Interviewer: The target is a DUF2969 domain-containing protein from Vagococcus elongatus, or possibly one domain of it: MNEKEQAKVNKMSKNKNTNKNTEIEVKEFEINKEGKLIPCYELKVGKKIIGTLEETEPKKISVIMDGETAMVVKTVEEGIEAVIRQWNLFQ

The starting binder is a nanobody: QVQLVESGGGLVQPGGSLRLSCVDSRSIFSGTSMNWYRQAPGKERELVAALFPGGFLVYADSVKGRFTISRDNAKNTVYLQMRDLKPEDTAVYYCNLGLYYTGGEDPWGQGTQVTVSS

Where do they meet?

Designer: The binder's CDR2 runs along the target strand from Thr22 to Val26 and rests against a helix bearing Glu77, Ile80, Glu81, Ile84, Trp87 and Asn88. Numbering is sequential along each chain, with no antibody scheme. All structures and binding effects here are computed predictions, not experimental measurements.

Interviewer: What does binder Phe56 to Tyr do, in CDR2?

Designer: It is predicted to be harmless, with no real gain. Either ring lies against target Thr22, Ile24, Ile84, Trp87 and Asn88. The new hydroxyl hydrogen-bonds to Trp87, but may only be trading away a bond to water. The starting design remains the current lead.

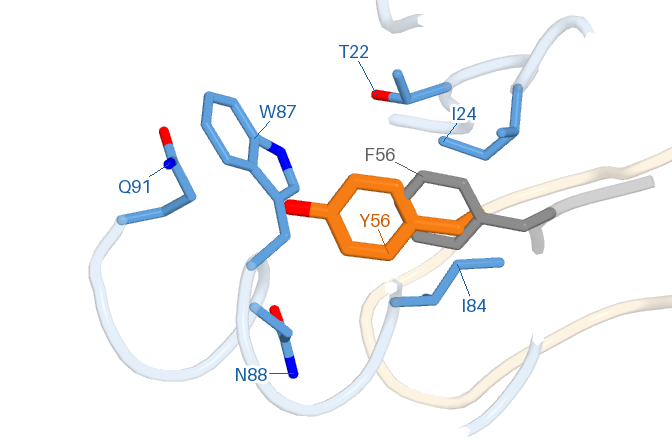
Binder Phe56 to Tyr near target Ile24, Ile84, Trp87 and Asn88, with the old side chain gray, the new one orange and target residues blue. In every panel, a dashed line is a polar contact in that particular model; the text counts only contacts that most of the models share.

Interviewer: And Leu99 to Val, in CDR3?

Designer: The modelled interface is about as good as before. Leucine has no steady contact, and valine only grazes target Glu78, while binder Tyr37 stops leaning on Glu77. Leucine stays.

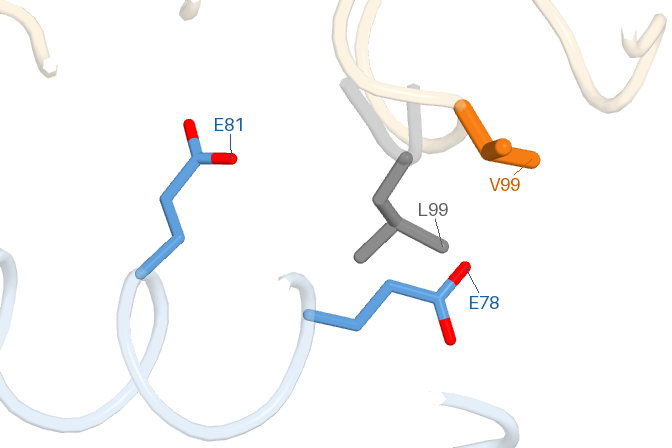
Binder Leu99 to Val, with target Glu78 and Glu81.

Interviewer: How about Gly55 to Glu, in CDR2?

Designer: Predicted binding is essentially unchanged. The backbone hydrogen bond to target Thr22 needs no side chain and survives. Glutamate also touches Asn21, to no evident benefit, so glycine is kept.

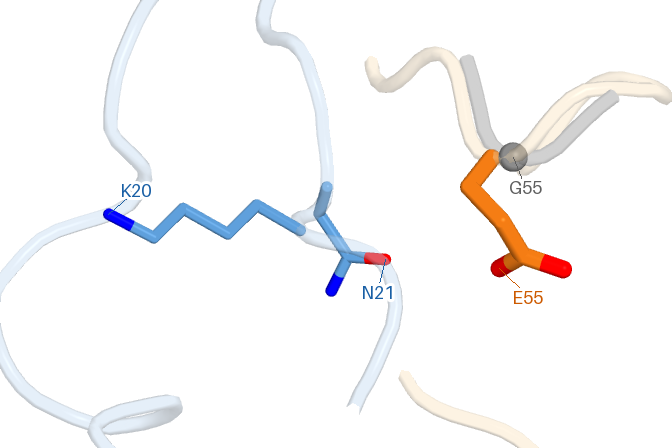
Binder Gly55 to Glu, with target Lys20 and Asn21.

Interviewer: What happens with Gly104 to Ile, in CDR3?

Designer: This mutant is a better predicted binder and becomes the current lead. Neither residue has a steady target contact, but binder Pro53 now meets target Glu81, and binder Tyr101 meets Arg85. Isoleucine is less flexible than glycine, so it may help indirectly by shaping the loop.

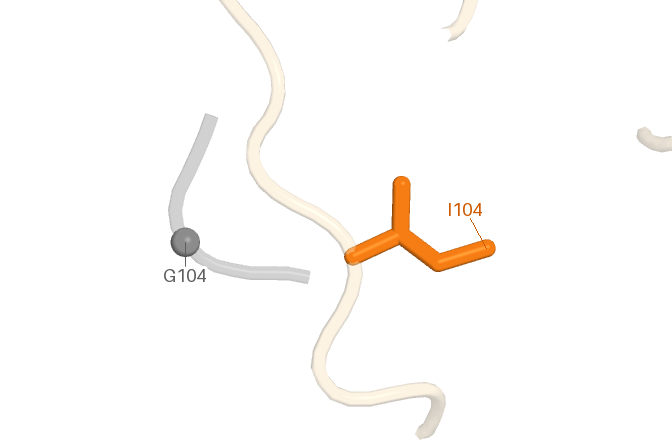
Binder Gly104 to Ile, with the old binder laid onto the new pose and no target residue close enough to draw.

Interviewer: What about Phe56 to Trp and Leu57 to Tyr in CDR2, with Tyr100 to Ile in CDR3?

Designer: The modelled interface deteriorates sharply, and the mutant cannot be placed reliably. In the current lead, Phe56 fills a largely hydrophobic patch, Leu57 pairs its backbone with target Thr22 and Ile24, and Tyr100 touches Glu77 and Glu78 and hydrogen-bonds to Glu81. Larger rings may crowd the strand, but no single mutation can be blamed. All are dropped.

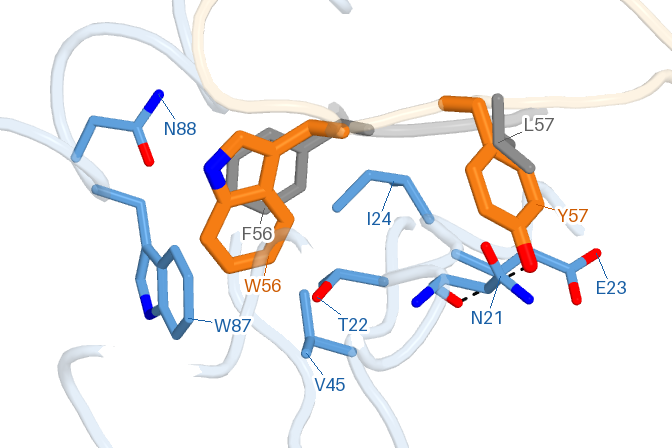
Binder Phe56 to Trp and Leu57 to Tyr, with target Asn21 through Ile24, Trp87 and Asn88.

Interviewer: Take Gly31 to Leu and Ser33 to Phe in CDR1, plus Gly54 to Arg in CDR2.

Designer: Together they are predicted to be very harmful and are discarded. No dependable binding arrangement emerges. Gly31 and Ser33 only skim target Glu81, with Gly31 also near Arg85, and Gly54 has no steady contact. The added bulk might clash with the helix or distort the loops.

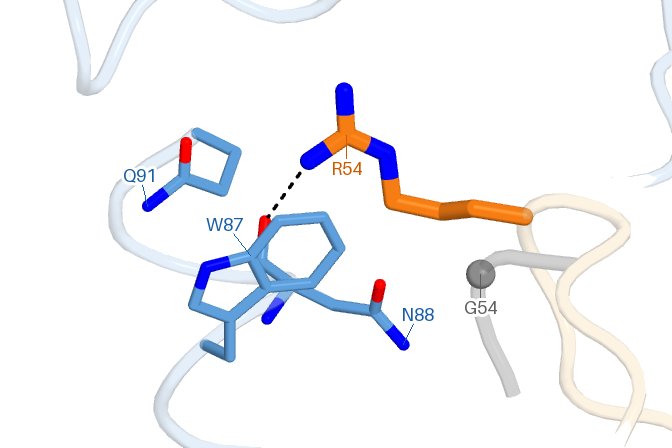
Binder Gly54 to Arg, with target Trp87, Asn88 and Gln91.

Interviewer: And Gly55 to Asn with Gly98 to Thr, in CDR3?

Designer: The pair is predicted to be harmless, but no better. Asn55 preserves the backbone bond to target Thr22. Thr98 reaches Glu77 and Glu78, which glycine does not, yet the extra contact brings no net gain. The current lead stands.

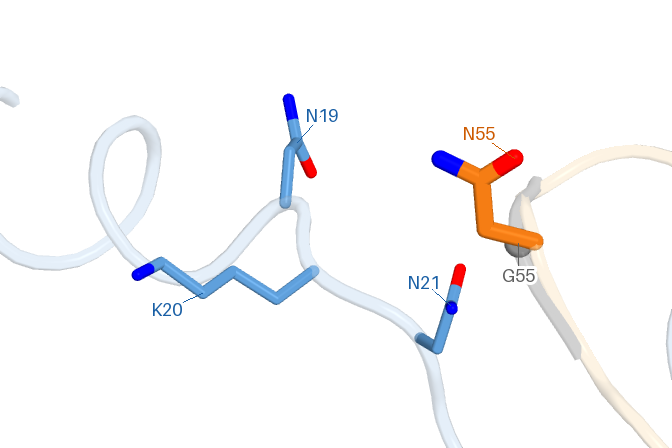
Binder Gly55 to Asn, with target Asn19, Lys20 and Asn21.

Interviewer: How do Phe52 to Asp, Pro53 to Val and Val58 to Ile fare, all in CDR2?

Designer: They make a far poorer predicted binder, with no trustworthy placement, and are left behind. Phe52 covers target Ile80, Glu81 and Ile84, Pro53 touches Glu81, and Val58 sits against Ile24, Val26 and Ile80. Aspartate would put negative charge beside Glu81 and remove hydrophobic cover, a plausible cause that isn't isolated here.

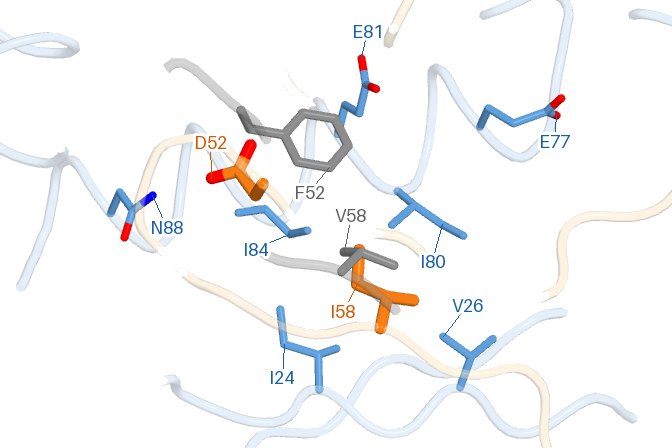
Binder Val58 to Ile and Phe52 to Asp, with target Ile24, Val26, Ile80, Glu81 and Ile84.

Interviewer: What of Thr32 to Tyr and Ser33 to Ile, in CDR1?

Designer: The modelled interface improves, making this the current lead. Position 32 has no steady contact either way. Where serine brushes target Glu81, isoleucine rests against Glu77. The binder also shifts: Leu57 reaches target Glu23, and Tyr59 forms backbone hydrogen bonds with Ile24 and Val26, while framework Tyr37 and Leu47 leave Glu77. Longer strand pairing may outweigh those losses, though the credit belongs to the mutations jointly.

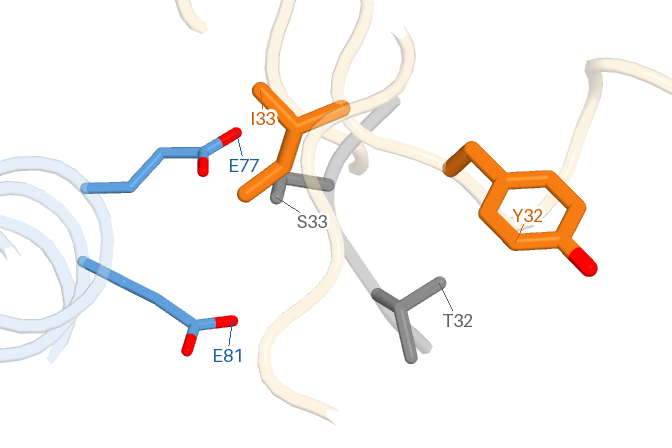
Binder Ser33 to Ile and Thr32 to Tyr, with target Glu77 and Glu81.

Interviewer: Next, Ile28 to Leu in CDR1 and Asp106 to Thr in CDR3?

Designer: Predicted binding is much poorer, so neither is kept. Neither position has a steady target contact before or after, and binder Tyr37 regains its hydrogen bond to Glu77. The contacts don't explain this result.

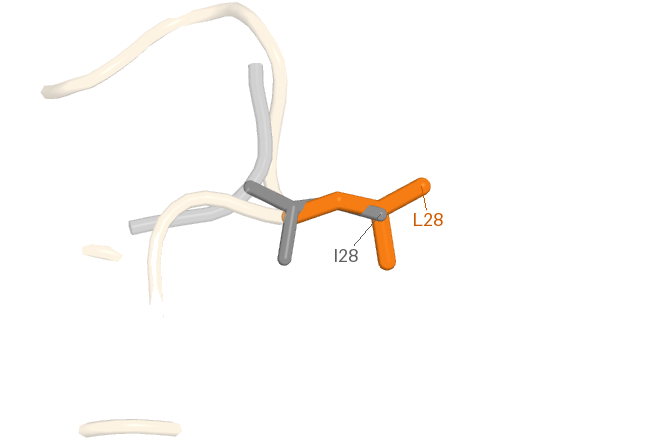
Binder Ile28 to Leu, with the old binder laid onto the new pose and no target residue near enough to show.

Interviewer: What about Phe52 to Asn, Gly98 to Asn and Tyr100 to His?

Designer: That combination is predicted to be severely harmful and is set aside. The model finds no convincing way to seat it. Phe52's ring over target Ile80 and Ile84 goes, as does Tyr100's phenol among the helix glutamates, and Gly98, just brushing Glu77, gains a side chain. Asparagine seems a poor cover for isoleucines, but the effects can't be separated.

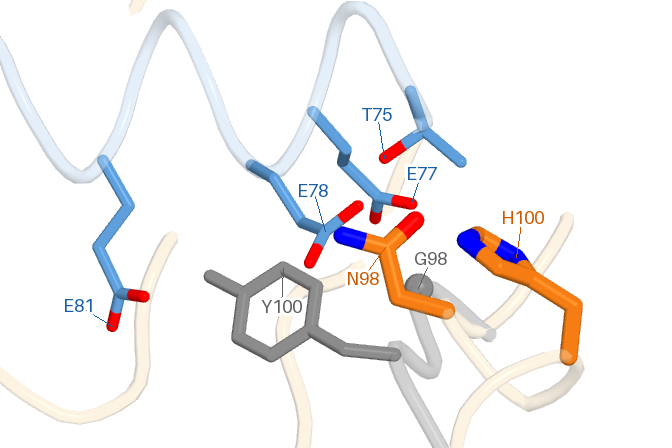
Binder Tyr100 to His and Gly98 to Asn, with the mutant laid onto the earlier design's pose, near target Glu77, Glu78 and Glu81.

Interviewer: And Gly55 to Thr alone?

Designer: The modelled interface deteriorates, so glycine stays. Threonine keeps the backbone bond to target Thr22 and touches Asn21, but the binder shifts, with Tyr37 bonding to Glu77 and Val58 meeting Ile80. Since glutamate and asparagine are tolerated in earlier designs, threonine's branching next to the backbone may be what suits this turn poorly.

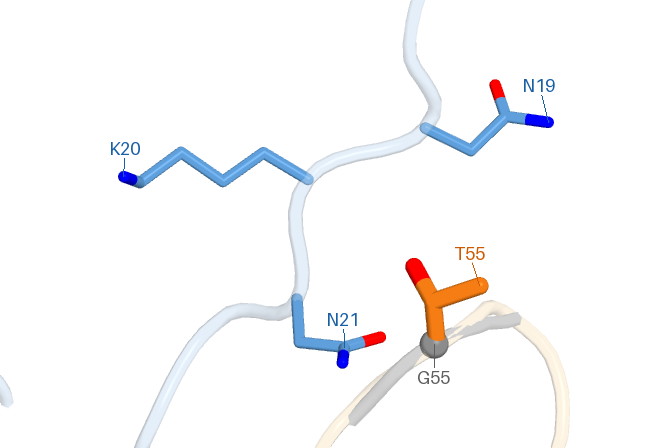
Binder Gly55 to Thr, with target Asn19, Lys20 and Asn21.

Interviewer: How about Phe52 to Tyr, Tyr100 to Pro and Tyr101 to Gly?

Designer: The result is a better predicted binder, which takes over as the current lead. Tyr52 keeps an aromatic ring on target Ile80, Glu81 and Ile84. Pro100 still touches Glu81, but gives up tyrosine's hydrogen bond to it and the contacts with Glu77 and Glu78. Gly101 bonds to Glu81 through its backbone, where Tyr101 has no steady contact in the previous lead. Proline and glycine may form a turn that presents the backbone to the helix, though no mutation's share is isolated.

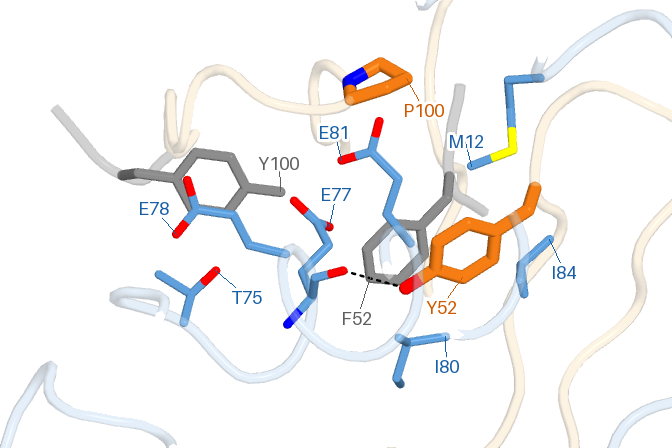
Binder Phe52 to Tyr and Tyr100 to Pro, with target Glu77, Ile80, Glu81 and Ile84.

Interviewer: What follows from Ile33 to Phe, Phe56 to Tyr and Gly101 to Tyr?

Designer: They are predicted to be harmful and aren't adopted. Phe33 touches target Glu81 as well as Glu77, and Tyr56 adds a hydrogen bond to Asn88. Tyr101 contacts and bonds to Glu78, abandoning the backbone bond to Glu81. Binder Tyr37 replaces Asn35 as Glu77's hydrogen-bond partner. Tyr56 alone is neutral in the starting design, so suspicion leans toward the other mutations.

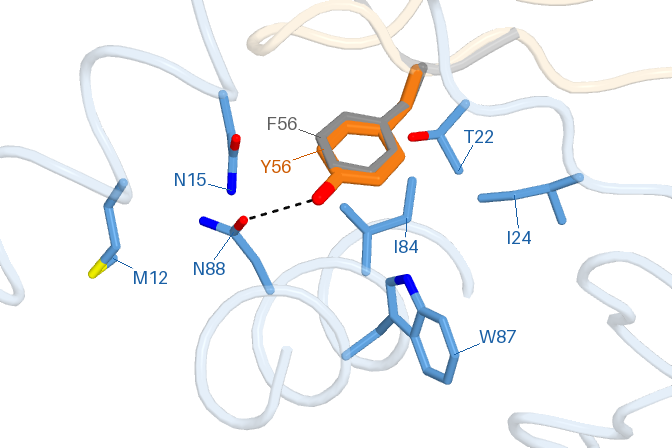
Binder Phe56 to Tyr, with target Thr22, Ile24, Ile84, Trp87 and Asn88.

Interviewer: And Tyr52 to Met with Leu57 to Val?

Designer: The modelled interface deteriorates greatly, and the current lead holds. Val57 retains leucine's contacts and strand pairing. Met52 reaches target Ile80 and Glu81 but misses Ile84, and Glu77 again switches from binder Asn35 to Tyr37. A flexible chain may cover the helix less well than a ring, although valine could contribute too.

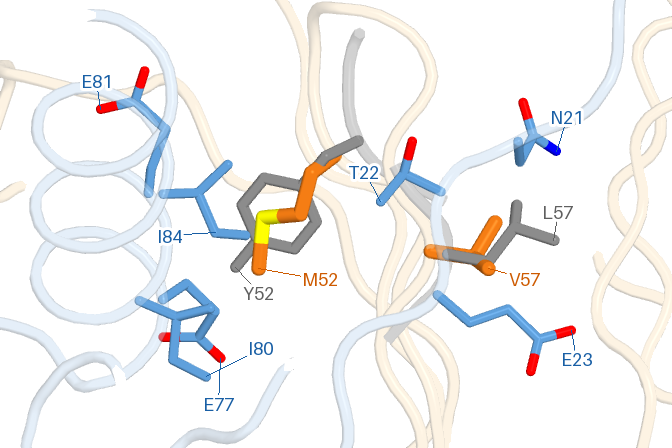
Binder Leu57 to Val and Tyr52 to Met, with target Asn21 through Glu23, Ile80, Glu81 and Ile84.

Interviewer: What about Ile33 to Ser, with Glu105 to Arg in CDR3?

Designer: This mutant is a poorer predicted binder and is passed over. Serine loses isoleucine's contact with target Glu77, which again bonds to binder Tyr37 instead of Asn35. Arginine might seem suited to an acidic helix, but like glutamate it makes no steady contact. Losing Ile33 is a plausible, unproven cause.

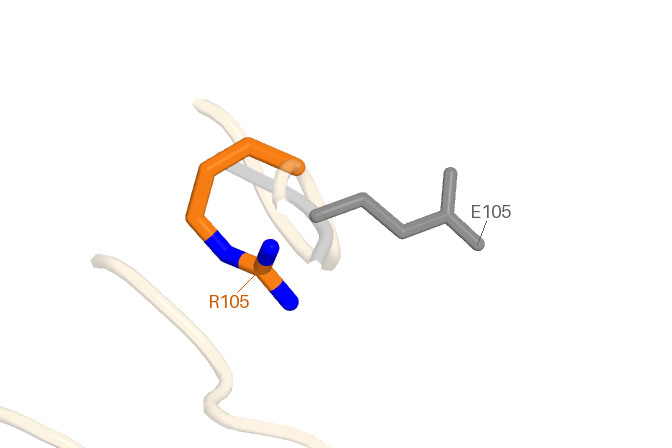
Binder Glu105 to Arg, with no target residue close enough to draw.

Interviewer: And Phe29 to Leu, in CDR1, with Glu105 to Gln?

Designer: The predicted effect is neutral, so neither is carried forward. Position 29 has no steady contact in either form. Gln105 sheds the negative charge and touches target Glu77, without a net benefit.

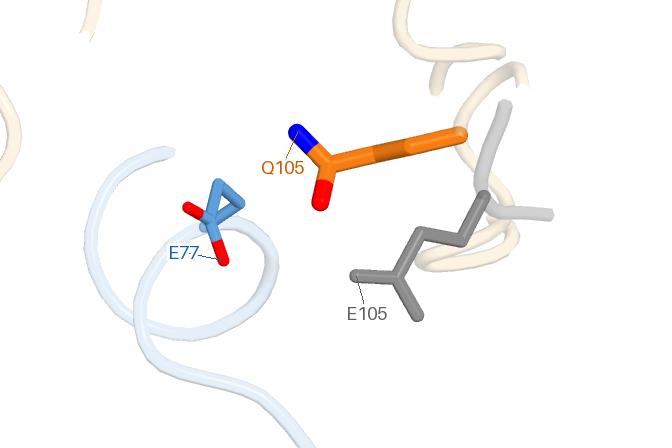
Binder Glu105 to Gln, with target Glu77.

Interviewer: Which design comes out best overall?

Designer: The current lead, carrying Thr32 to Tyr, Ser33 to Ile, Phe52 to Tyr, Tyr100 to Pro, Tyr101 to Gly and Gly104 to Ile. It is a far better predicted binder than the start, though confidence in its interface is only moderate. Its sequence is: QVQLVESGGGLVQPGGSLRLSCVDSRSIFSGYIMNWYRQAPGKERELVAALYPGGFLVYADSVKGRFTISRDNAKNTVYLQMRDLKPEDTAVYYCNLGLPGTGIEDPWGQGTQVTVSS

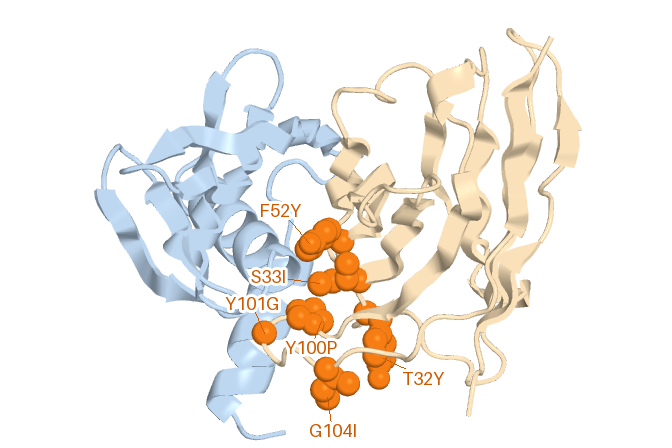
The whole final complex, with the target pale blue, the binder pale orange and side chains that differ from the start as orange spheres.

Interviewer: So what does this target want from a binder?

Designer: The predictions favor backbone pairing with its strand: binder Gly55, Leu57 and Tyr59, continuing to Asp61, bond along target Thr22, Ile24 and Val26. Beside that, they favor aromatic rings at binder positions 52 and 56, covering target Ile80, Ile84 and Trp87, with hydrophobic Val58 against Ile24 and Val26.

On the acidic part of the helix, they favor uncharged partners: binder Ile33 and Asn35 at Glu77, and Pro100 with the Gly101 backbone at Glu81. Isoleucine at 104 is predicted to help without touching the target. Binder Glu46 and Asp61 remain near like charges, target Glu28 and Glu25, and no mutant tests relieving that.

The predictions argue against threonine at 55 and, less cleanly because the mutations come in groups, against losing the ring at 52 or adding bulk at several loop positions at once. Extra contacts alone are no reason to expect better binding, and residues away from the interface aren't automatically safe to change.